Side-chain edits in a nanobody against ribosomal protein bL21

The nanobody covers a patch of strands and adjoining loops on large ribosomal subunit protein bL21 from Planctomycetota, where acidic side chains lie among hydrophobic ones. None of these binders has been made or assayed; all structures and binding effects are computed.

Target sequence: MYAIIDNGGKQYKVRTGDEVQVDLMDAEEGELIEFDRVLMVGGNGEARIGTPALFGARVLAEVIRHEKGPKLTMMRFQATKTRQAKKGHRQKYTCVLIREIHPE

Starting nanobody: QVQLQESGGGLVMTGGSLRLSCAVSGRDFGSLEMAWFRQAPGKEREFVSGMFNPGTIVYSADSVKDRFTISRDKTKNTVYLQMNSLKPEDTAVYYCAATEPSGYIRIFSPASYDYWGQGTQVTVSS

Predicted complex (target, then binder):
């Protein structure tokens, strides 16, 4: 069984036991969180699809760590201008462990 | 708009029972995530028990999960906390809290809850 969750306007396909990288959350490592915007549940026959979300479906997860993505530093199509004083940008993420999927 | 009113607190002896009520007004509570928190003197507010996904998902703190039961009555727009086998360490102000689903919720964190009641005092004597 899998679910499609909507978090911060992005969709994630998740299964119990997955580690999933989502956009940075204001939460501490070890905290239990509940995703309350579930768009779809499937993988055991006919899929249940929300309009736009399934009322009553929830995904329970645990915050594992916060992390940064790759540094964006070497773009040859970006000019080698002298104003290259600004630092590279790294997206910040939260890694969560999917604990439970509640389809309803 | 959402208003929460706790009741049912009081003085009780160790081993006794109390039932707290949280009346919800201003909106149908069927779309709210609901929880009880408590605050003992000199301590931070702590999560006690919560009811999520219109009452089909319940979480309780380990210290109370075998003694306290959260429930709801949809016809009265009321959430209850049945507290059994009370101990002196359960002495606290008990708060009802709620929030609307908005993406995710930090279940044990007071910061995730938008609406709060005034609290009701529970005192457990030896």
């Amino acid at each position: 069984m899998y679910a499609i969750i909507d978090n911060g306007g992005k969709q994630y396909k998740v299964r119990t036991g997955d580690e999933v990288q989502v956009d940075l959350m204001d939460a501490e490592e070890g905290e239990l969180i509940e995703f309350d915007r579930v768009l779809m549940v499937g993988g055991n026959g006919e899929a249940r699809i929300g309009t736009p979300a399934l009322f009553g479906a929830r995904v329970l997860a645990e915050v594992i760590r916060h992390e940064k993505g790759p540094k964006l530093t070497m773009m040859r199509f970006q000019a080698t201008k002298t104003r290259q004083a600004k630092k590279g940008h790294r997206q910040k993420y939260t890694c969560v462990l999917i604990r439970e999927i509640h389809p309803e | 708009q959402v208003q929460l009113q706790e009741s049912g607190g009081g003085l009780v002896m160790t081993g006794g029972s109390l039932r707290l009520s949280c009346a919800v007004s201003g909106r149908d509570f069927g779309s709210l995530e609901m929880a009880w928190f408590r605050q003992a003197p000199g301590k931070e507010r702590e999560f006690v028990s919560g009811m999520f996904n219109p009452g089909t998902i319940v979480y309780s703190a380990d210290s109370v999960k075998d003694r306290f039961t959260i429930s709801r009555d949809k016809t009265k727009n009321t959430v209850y906390l049945q507290m059994n086998s009370l101990k002196p360490e359960d002495t606290a102000v008990y708060y009802c809290a709620a929030t609307e689903p908005s993406g995710y919720i930090r279940i044990f964190s007071p910061a995730s809850y938008d609406y709060w009641g005034q609290g009701t005092q529970v005192t457990v004597s030896s």

Numbering runs sequentially along each chain and follows no antibody scheme. Residues belong to the binder unless identified as the target's. Each round edits the parent, the best design so far.

Round 1 combines E33D, N53Y, Y104V and R106D. E33 in CDR1 forms a salt bridge with target R58, and N53 in CDR2 touches target G56 and R58. In CDR3, Y104 rests on target M25 and F35, while R106 pairs with target D26 and E31. After these edits, the binder is predicted to show a large loss in affinity. It cannot be placed reliably, but putting aspartate beside two target acids is one plausible cause.

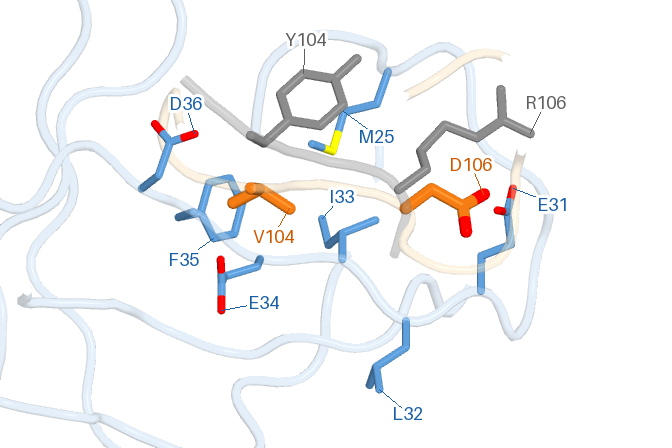
R106D and Y104V are overlaid on the parent's pose near target M25, E31 and F35, with old side chains gray, new ones orange and target residues blue. The close-ups each come from a single predicted structure, whose polar contacts are dashed; only those that persist from model to model count as bonds in the text.

Round 2 pairs P54G in CDR2 with I105R in CDR3. P54 touches target F55; I105 lies against target E34, their backbones hydrogen-bonded. The computed consequence is weaker binding. R105 keeps the backbone bond and adds salt bridges to target E34 and D36, but G54 makes no lasting contact and R106 loses its bridge to target D26. These losses may outweigh the new charge pairs.

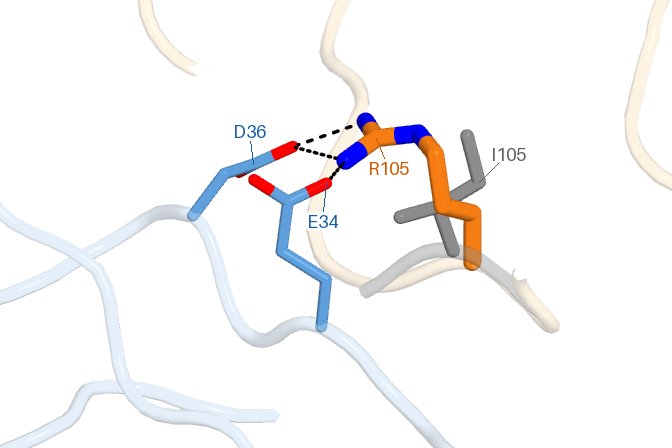
I105R is shown beside target E34 and D36.

Round 3 makes S102I in CDR3, where the serine's backbone hydrogen-bonds to target D36. The edit is expected to weaken binding greatly. No dependable pose emerges; a β-branched side chain may disturb the loop's shape.

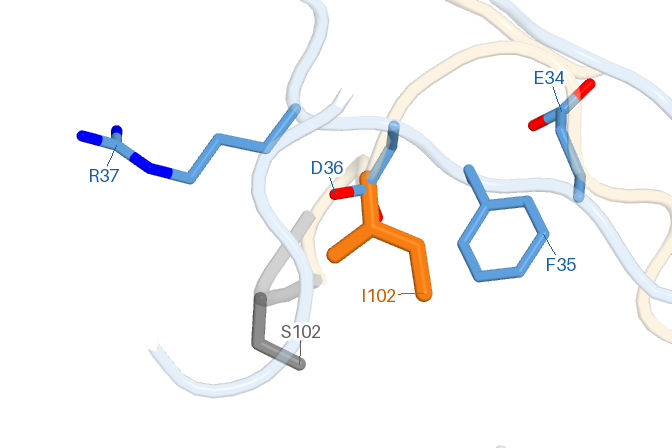
S102I is overlaid on the parent's pose near target D36 and R37.

Round 4 combines G30N, I57T, I105V and R106K. G30 in CDR1 grazes target F55, I57 in CDR2 lies on target R58 and H102, and I105 and R106 meet the target's acids. Predicted affinity falls after these edits. N30 has no stable partner, and T57 adds a hydrogen bond to target G56. V105 keeps only its backbone bond and K106 lacks both of arginine's salt bridges, suggesting that reach matters here.

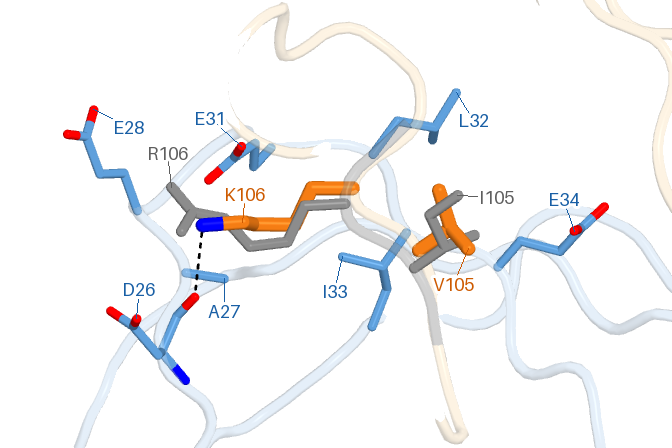
R106K and I105V are shown with target D26, E31 and E34.

Round 5 makes I57F, at the contact with target R58 and H102. In the model, binding holds. The ring keeps target H102 and trades target R58 for L60, apparently an even exchange.

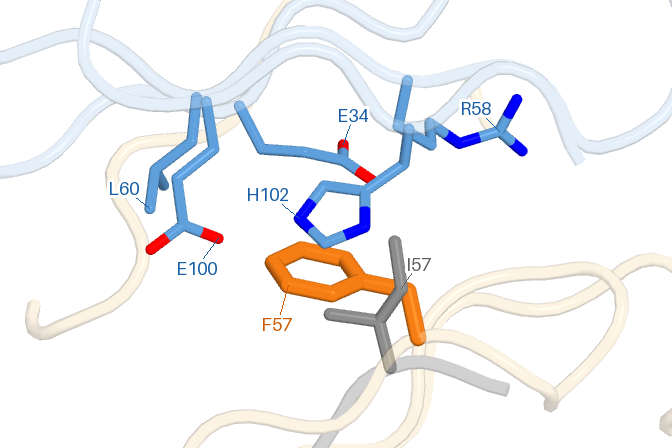
I57F is shown with target R58, L60 and H102.

Round 6 combines P54M, G103R, Y104A and I107P. P54 touches target F55 and Y104 target M25 and F35, while G103 and I107 pair backbone to backbone with target D36 and L32, respectively. The set is expected to weaken binding severely. Its placement is uncertain, but proline lacks the amide hydrogen used in strand pairing and alanine removes an aromatic surface; either could contribute.

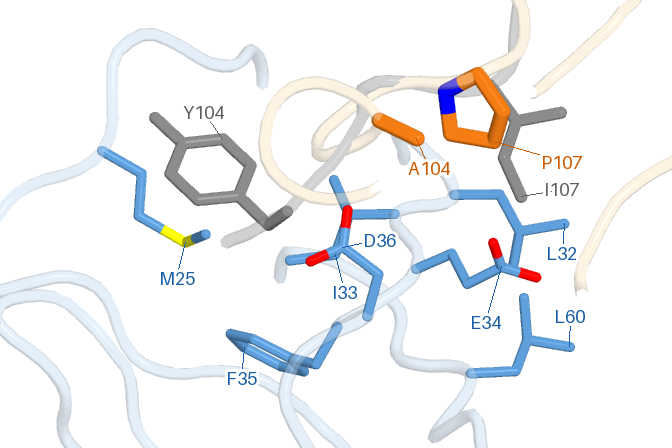
Y104A and I107P are overlaid on the parent's pose near target M25, L32 and F35.

Round 7 makes E33D alone. E33 pairs with target R58 but sits near the like charges of target E34 and D36. After the edit, the binder shows a predicted gain in affinity. The shorter acid keeps the salt bridge and stands clear of target E34 in this model, probably easing repulsion. Y59 gains a hydrogen bond to target E34, and Y104 one to the backbone of target D26. E33D is carried forward.

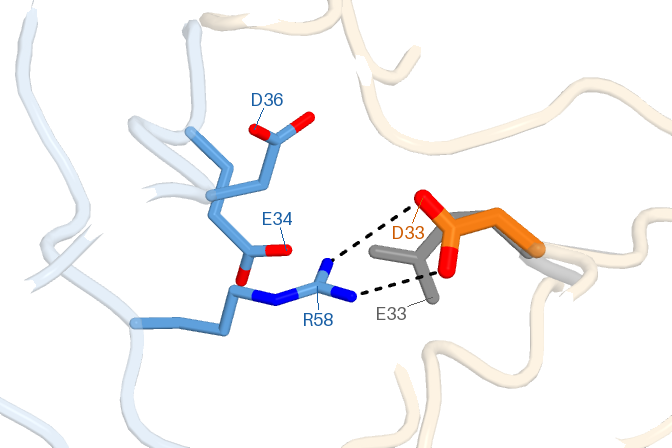
E33D is shown with target E34, D36 and R58.

Round 8 makes Y104W, replacing a ring that touches target M25 and F35 and bonds to target D26. The modelled consequence is much weaker binding. There is no trustworthy pose, so contacts cannot explain why tryptophan fares poorly in this parent.

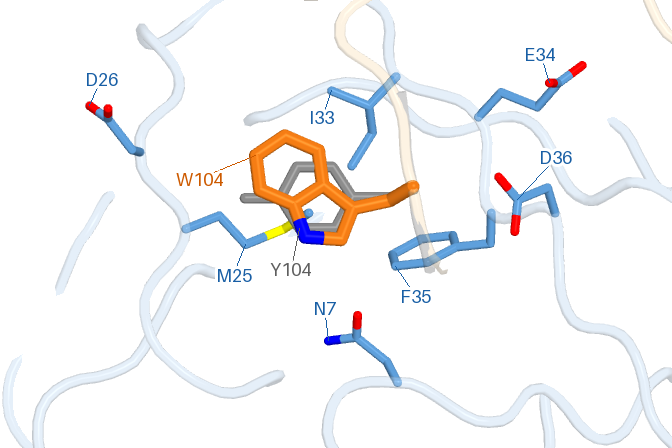
Y104W is shown with target M25, D26 and F35.

Round 9 pairs N53G with S102Y. N53 now touches target F55 and bonds through its backbone to target R58; S102 bonds to target D36. The pair is expected to weaken binding. Y102 keeps its backbone bond, but G53 only grazes target R58, P54 leaves target F55 and Y59 leaves target E34. A loosened CDR2 may be responsible.

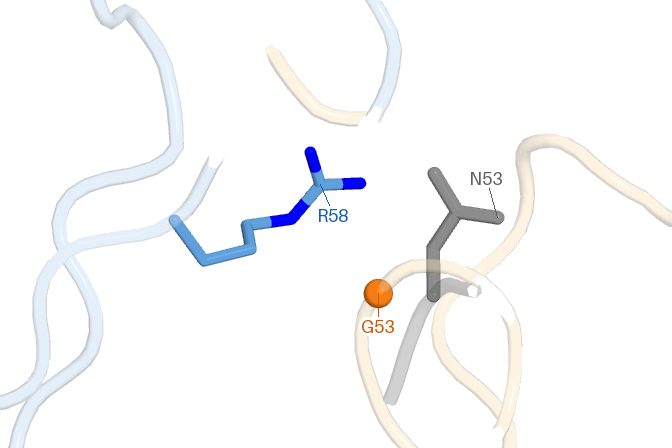
N53G is shown near target R58, with the parent overlaid on the new pose.

Round 10 combines F52D, N53A, P54T and I105Y. F52 skims target E34 and R58, N53 and P54 together cover target F55, G56 and R58, and I105 lies on target E34. After these edits, computed affinity drops. Y105 adds a hydrogen bond to target E34, but D52 brings a negative charge beside that same acid and both A53 and T54 miss target F55, which may cost more.

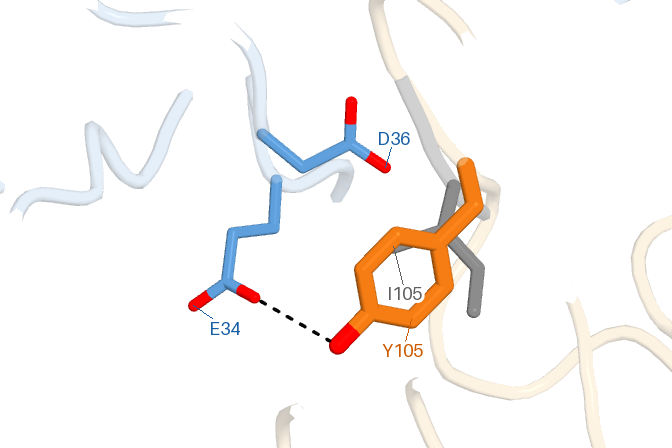
I105Y is shown with target E34 and D36.

Round 11 pairs G103E with R106Y. G103 bonds through its backbone to target D36, and R106 bridges to target D26 and E31. The predicted result is far weaker binding, with no reliable pose. Adding an acid while removing a base probably suits this acidic surface poorly.

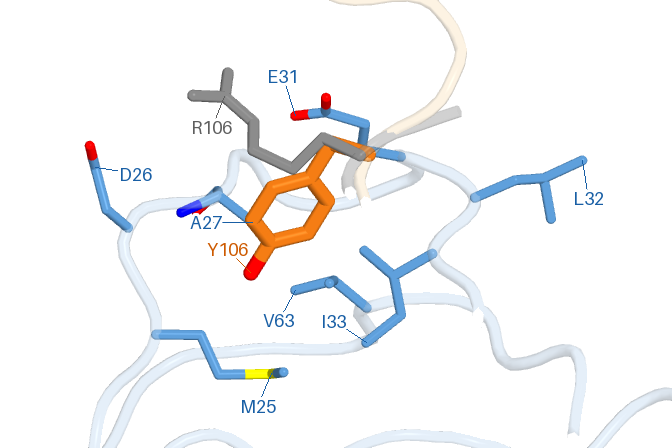
R106Y is overlaid on the parent's pose near target D26, A27 and E31.

Round 12 makes I107V, trimming a side chain that spans target L32, I33 and E34. The edit is expected to weaken binding. Valine keeps the backbone bond but reaches only target L32, and Y59 loses target E34. Isoleucine's extra carbon appears to fill useful space.

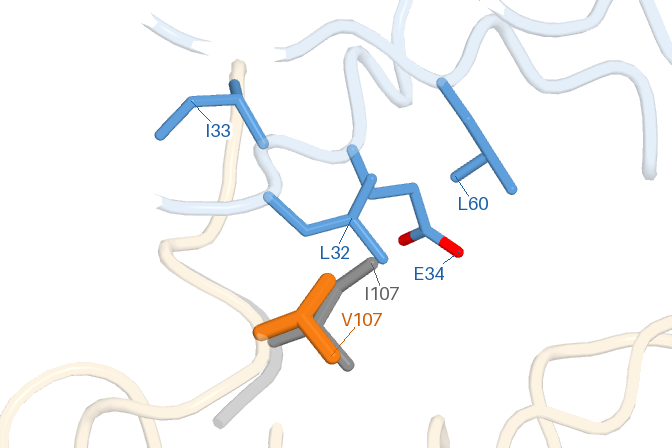
I107V is shown with target L32, I33 and E34.

Round 13 combines F52Y, P101A, G103F and S109I. P101 and G103 meet target D36, while F52 brushes target E34 and R58, and S109 target E31. After these edits, predicted affinity falls steeply. The binder's position is unresolved; replacing both proline and glycine may disrupt the local shape of CDR3.

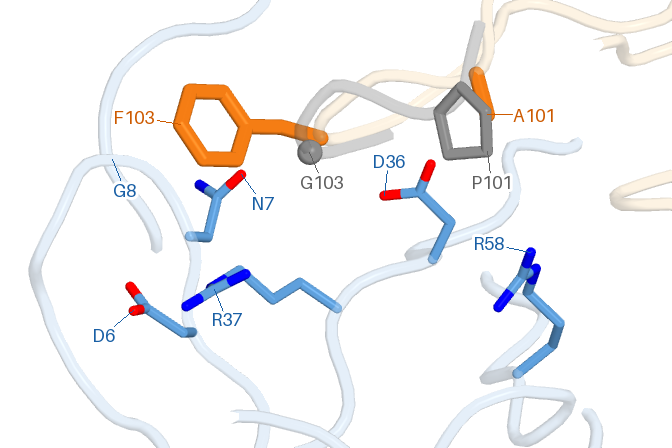
G103F and P101A are shown near target N7, D36 and R37.

Round 14 pairs N53A with T99Y. N53 contacts target F55 and R58, whereas T99 in CDR3 has no consistent partner. Here modelled binding improves. A53 rests against target R58, and Y99 reaches target D36 with packing and a hydrogen bond. D33 also no longer sits close to that acid. These gains plausibly offset Y59's lost bond to target E34, though neither edit is isolated. Both are carried forward.

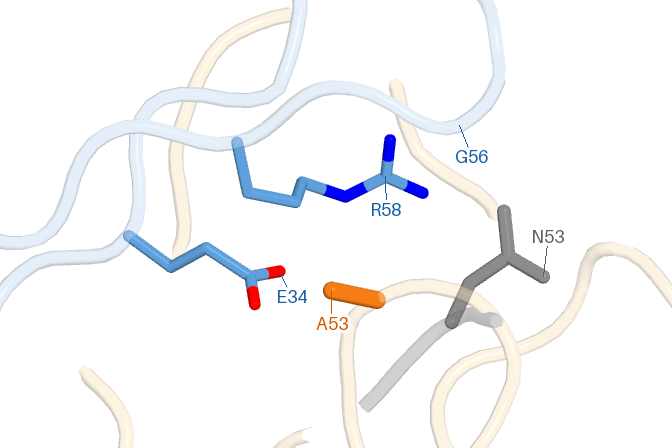
N53A is shown near target G56 and R58, with the parent overlaid on the new pose.

Round 15 combines P54Y, S102R, I105H and I107R. P54 touches target G56, while S102, I105 and I107 make backbone bonds to target D36, E34 and L32, respectively. The set is expected to weaken binding sharply. H105 and R107 gain polar contacts with target E34, but R107 gives up both packing and backbone pairing with target L32, and CDR2 loses several contacts. A new salt bridge seems poor compensation.

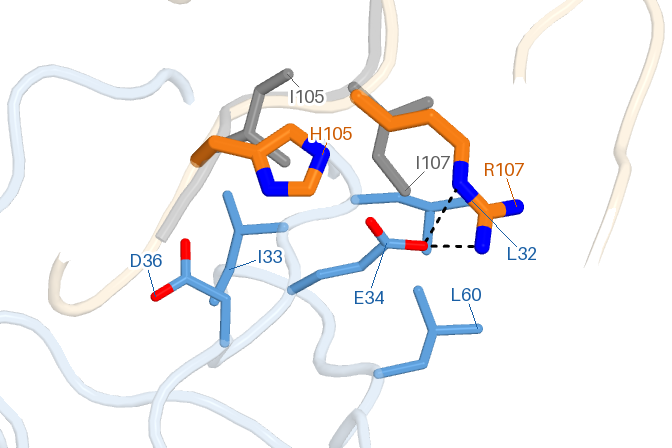
I107R and I105H are shown with target L32 and E34.

Round 16 combines S31R, Y59L, Y104W and I105R. S31 in CDR1 has no stable contact, Y59 touches target L32 and L60, Y104 covers target M25, I33 and F35, and I105 lies on target E34. After these edits, the binder gains predicted affinity. R31 reaches target F55, W104 extends its packing to target D26 and A27, and R105 forms a salt bridge with target E34. L59 only grazes target L32, and R106 lets go of target D26. Y104W and I105R both featured in earlier predicted losses, so their value probably depends on the surrounding residues. All four edits are carried forward.

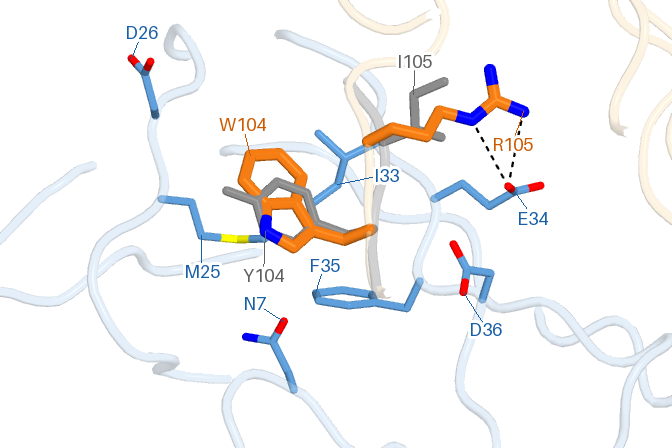
Y104W and I105R are shown with target M25, D26, E34 and F35.

Round 17 makes F52S, removing a ring in marginal contact with target E34. The edit is expected to leave binding about as it is. Serine merely skims target E34 and R58, suggesting that the ring contributes little here, and the parent is retained.

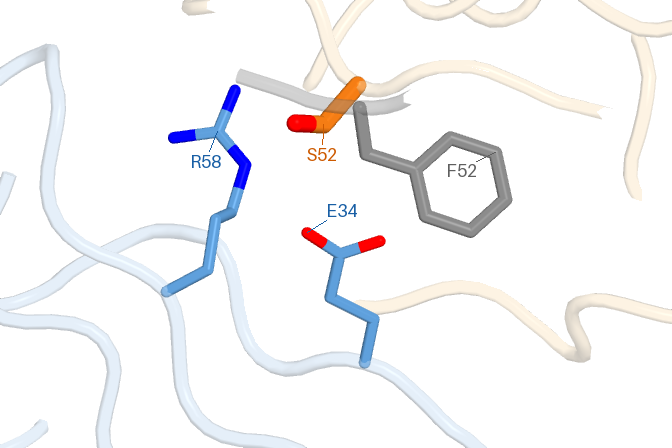
F52S is shown with target E34 and R58.

The best design overall comes from round 16 and carries S31R, E33D, N53A, Y59L, T99Y, Y104W and I105R. Its interface is modelled with confidence, and it is predicted to bind far better than the start.

Final nanobody: QVQLQESGGGLVMTGGSLRLSCAVSGRDFGRLDMAWFRQAPGKEREFVSGMFAPGTIVLSADSVKDRFTISRDKTKNTVYLQMNSLKPEDTAVYYCAAYEPSGWRRIFSPASYDYWGQGTQVTVSS

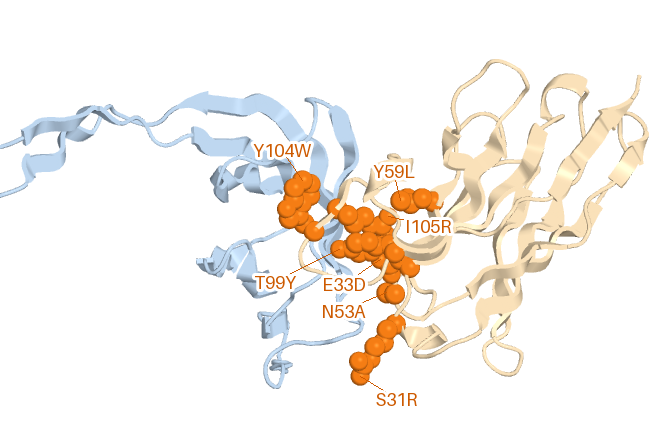
The final complex is shown with the target pale blue, the binder pale orange and side chains that differ from the start as orange spheres.

The predictions favor a CDR3 whose backbone pairs with target D36, E34 and L32 through positions 103, 105 and 107. Around that pairing they favor keeping P101, S102 and G103, with isoleucine at 107 and arginine at 106 facing target E31. Position 104 suits an aromatic ring over target M25 and F35, although tryptophan there, like arginine at 105, succeeds only in one combination. A short acid at 33 suits target R58, and a tyrosine at 99 reaching target D36 is favored together with alanine at 53. Positions 52 and 57 allow some latitude. The predictions argue against new acids beside the target's own, glycine at 53 or 54, isoleucine at 102, and giving up the contact with target L32 for an extra salt bridge.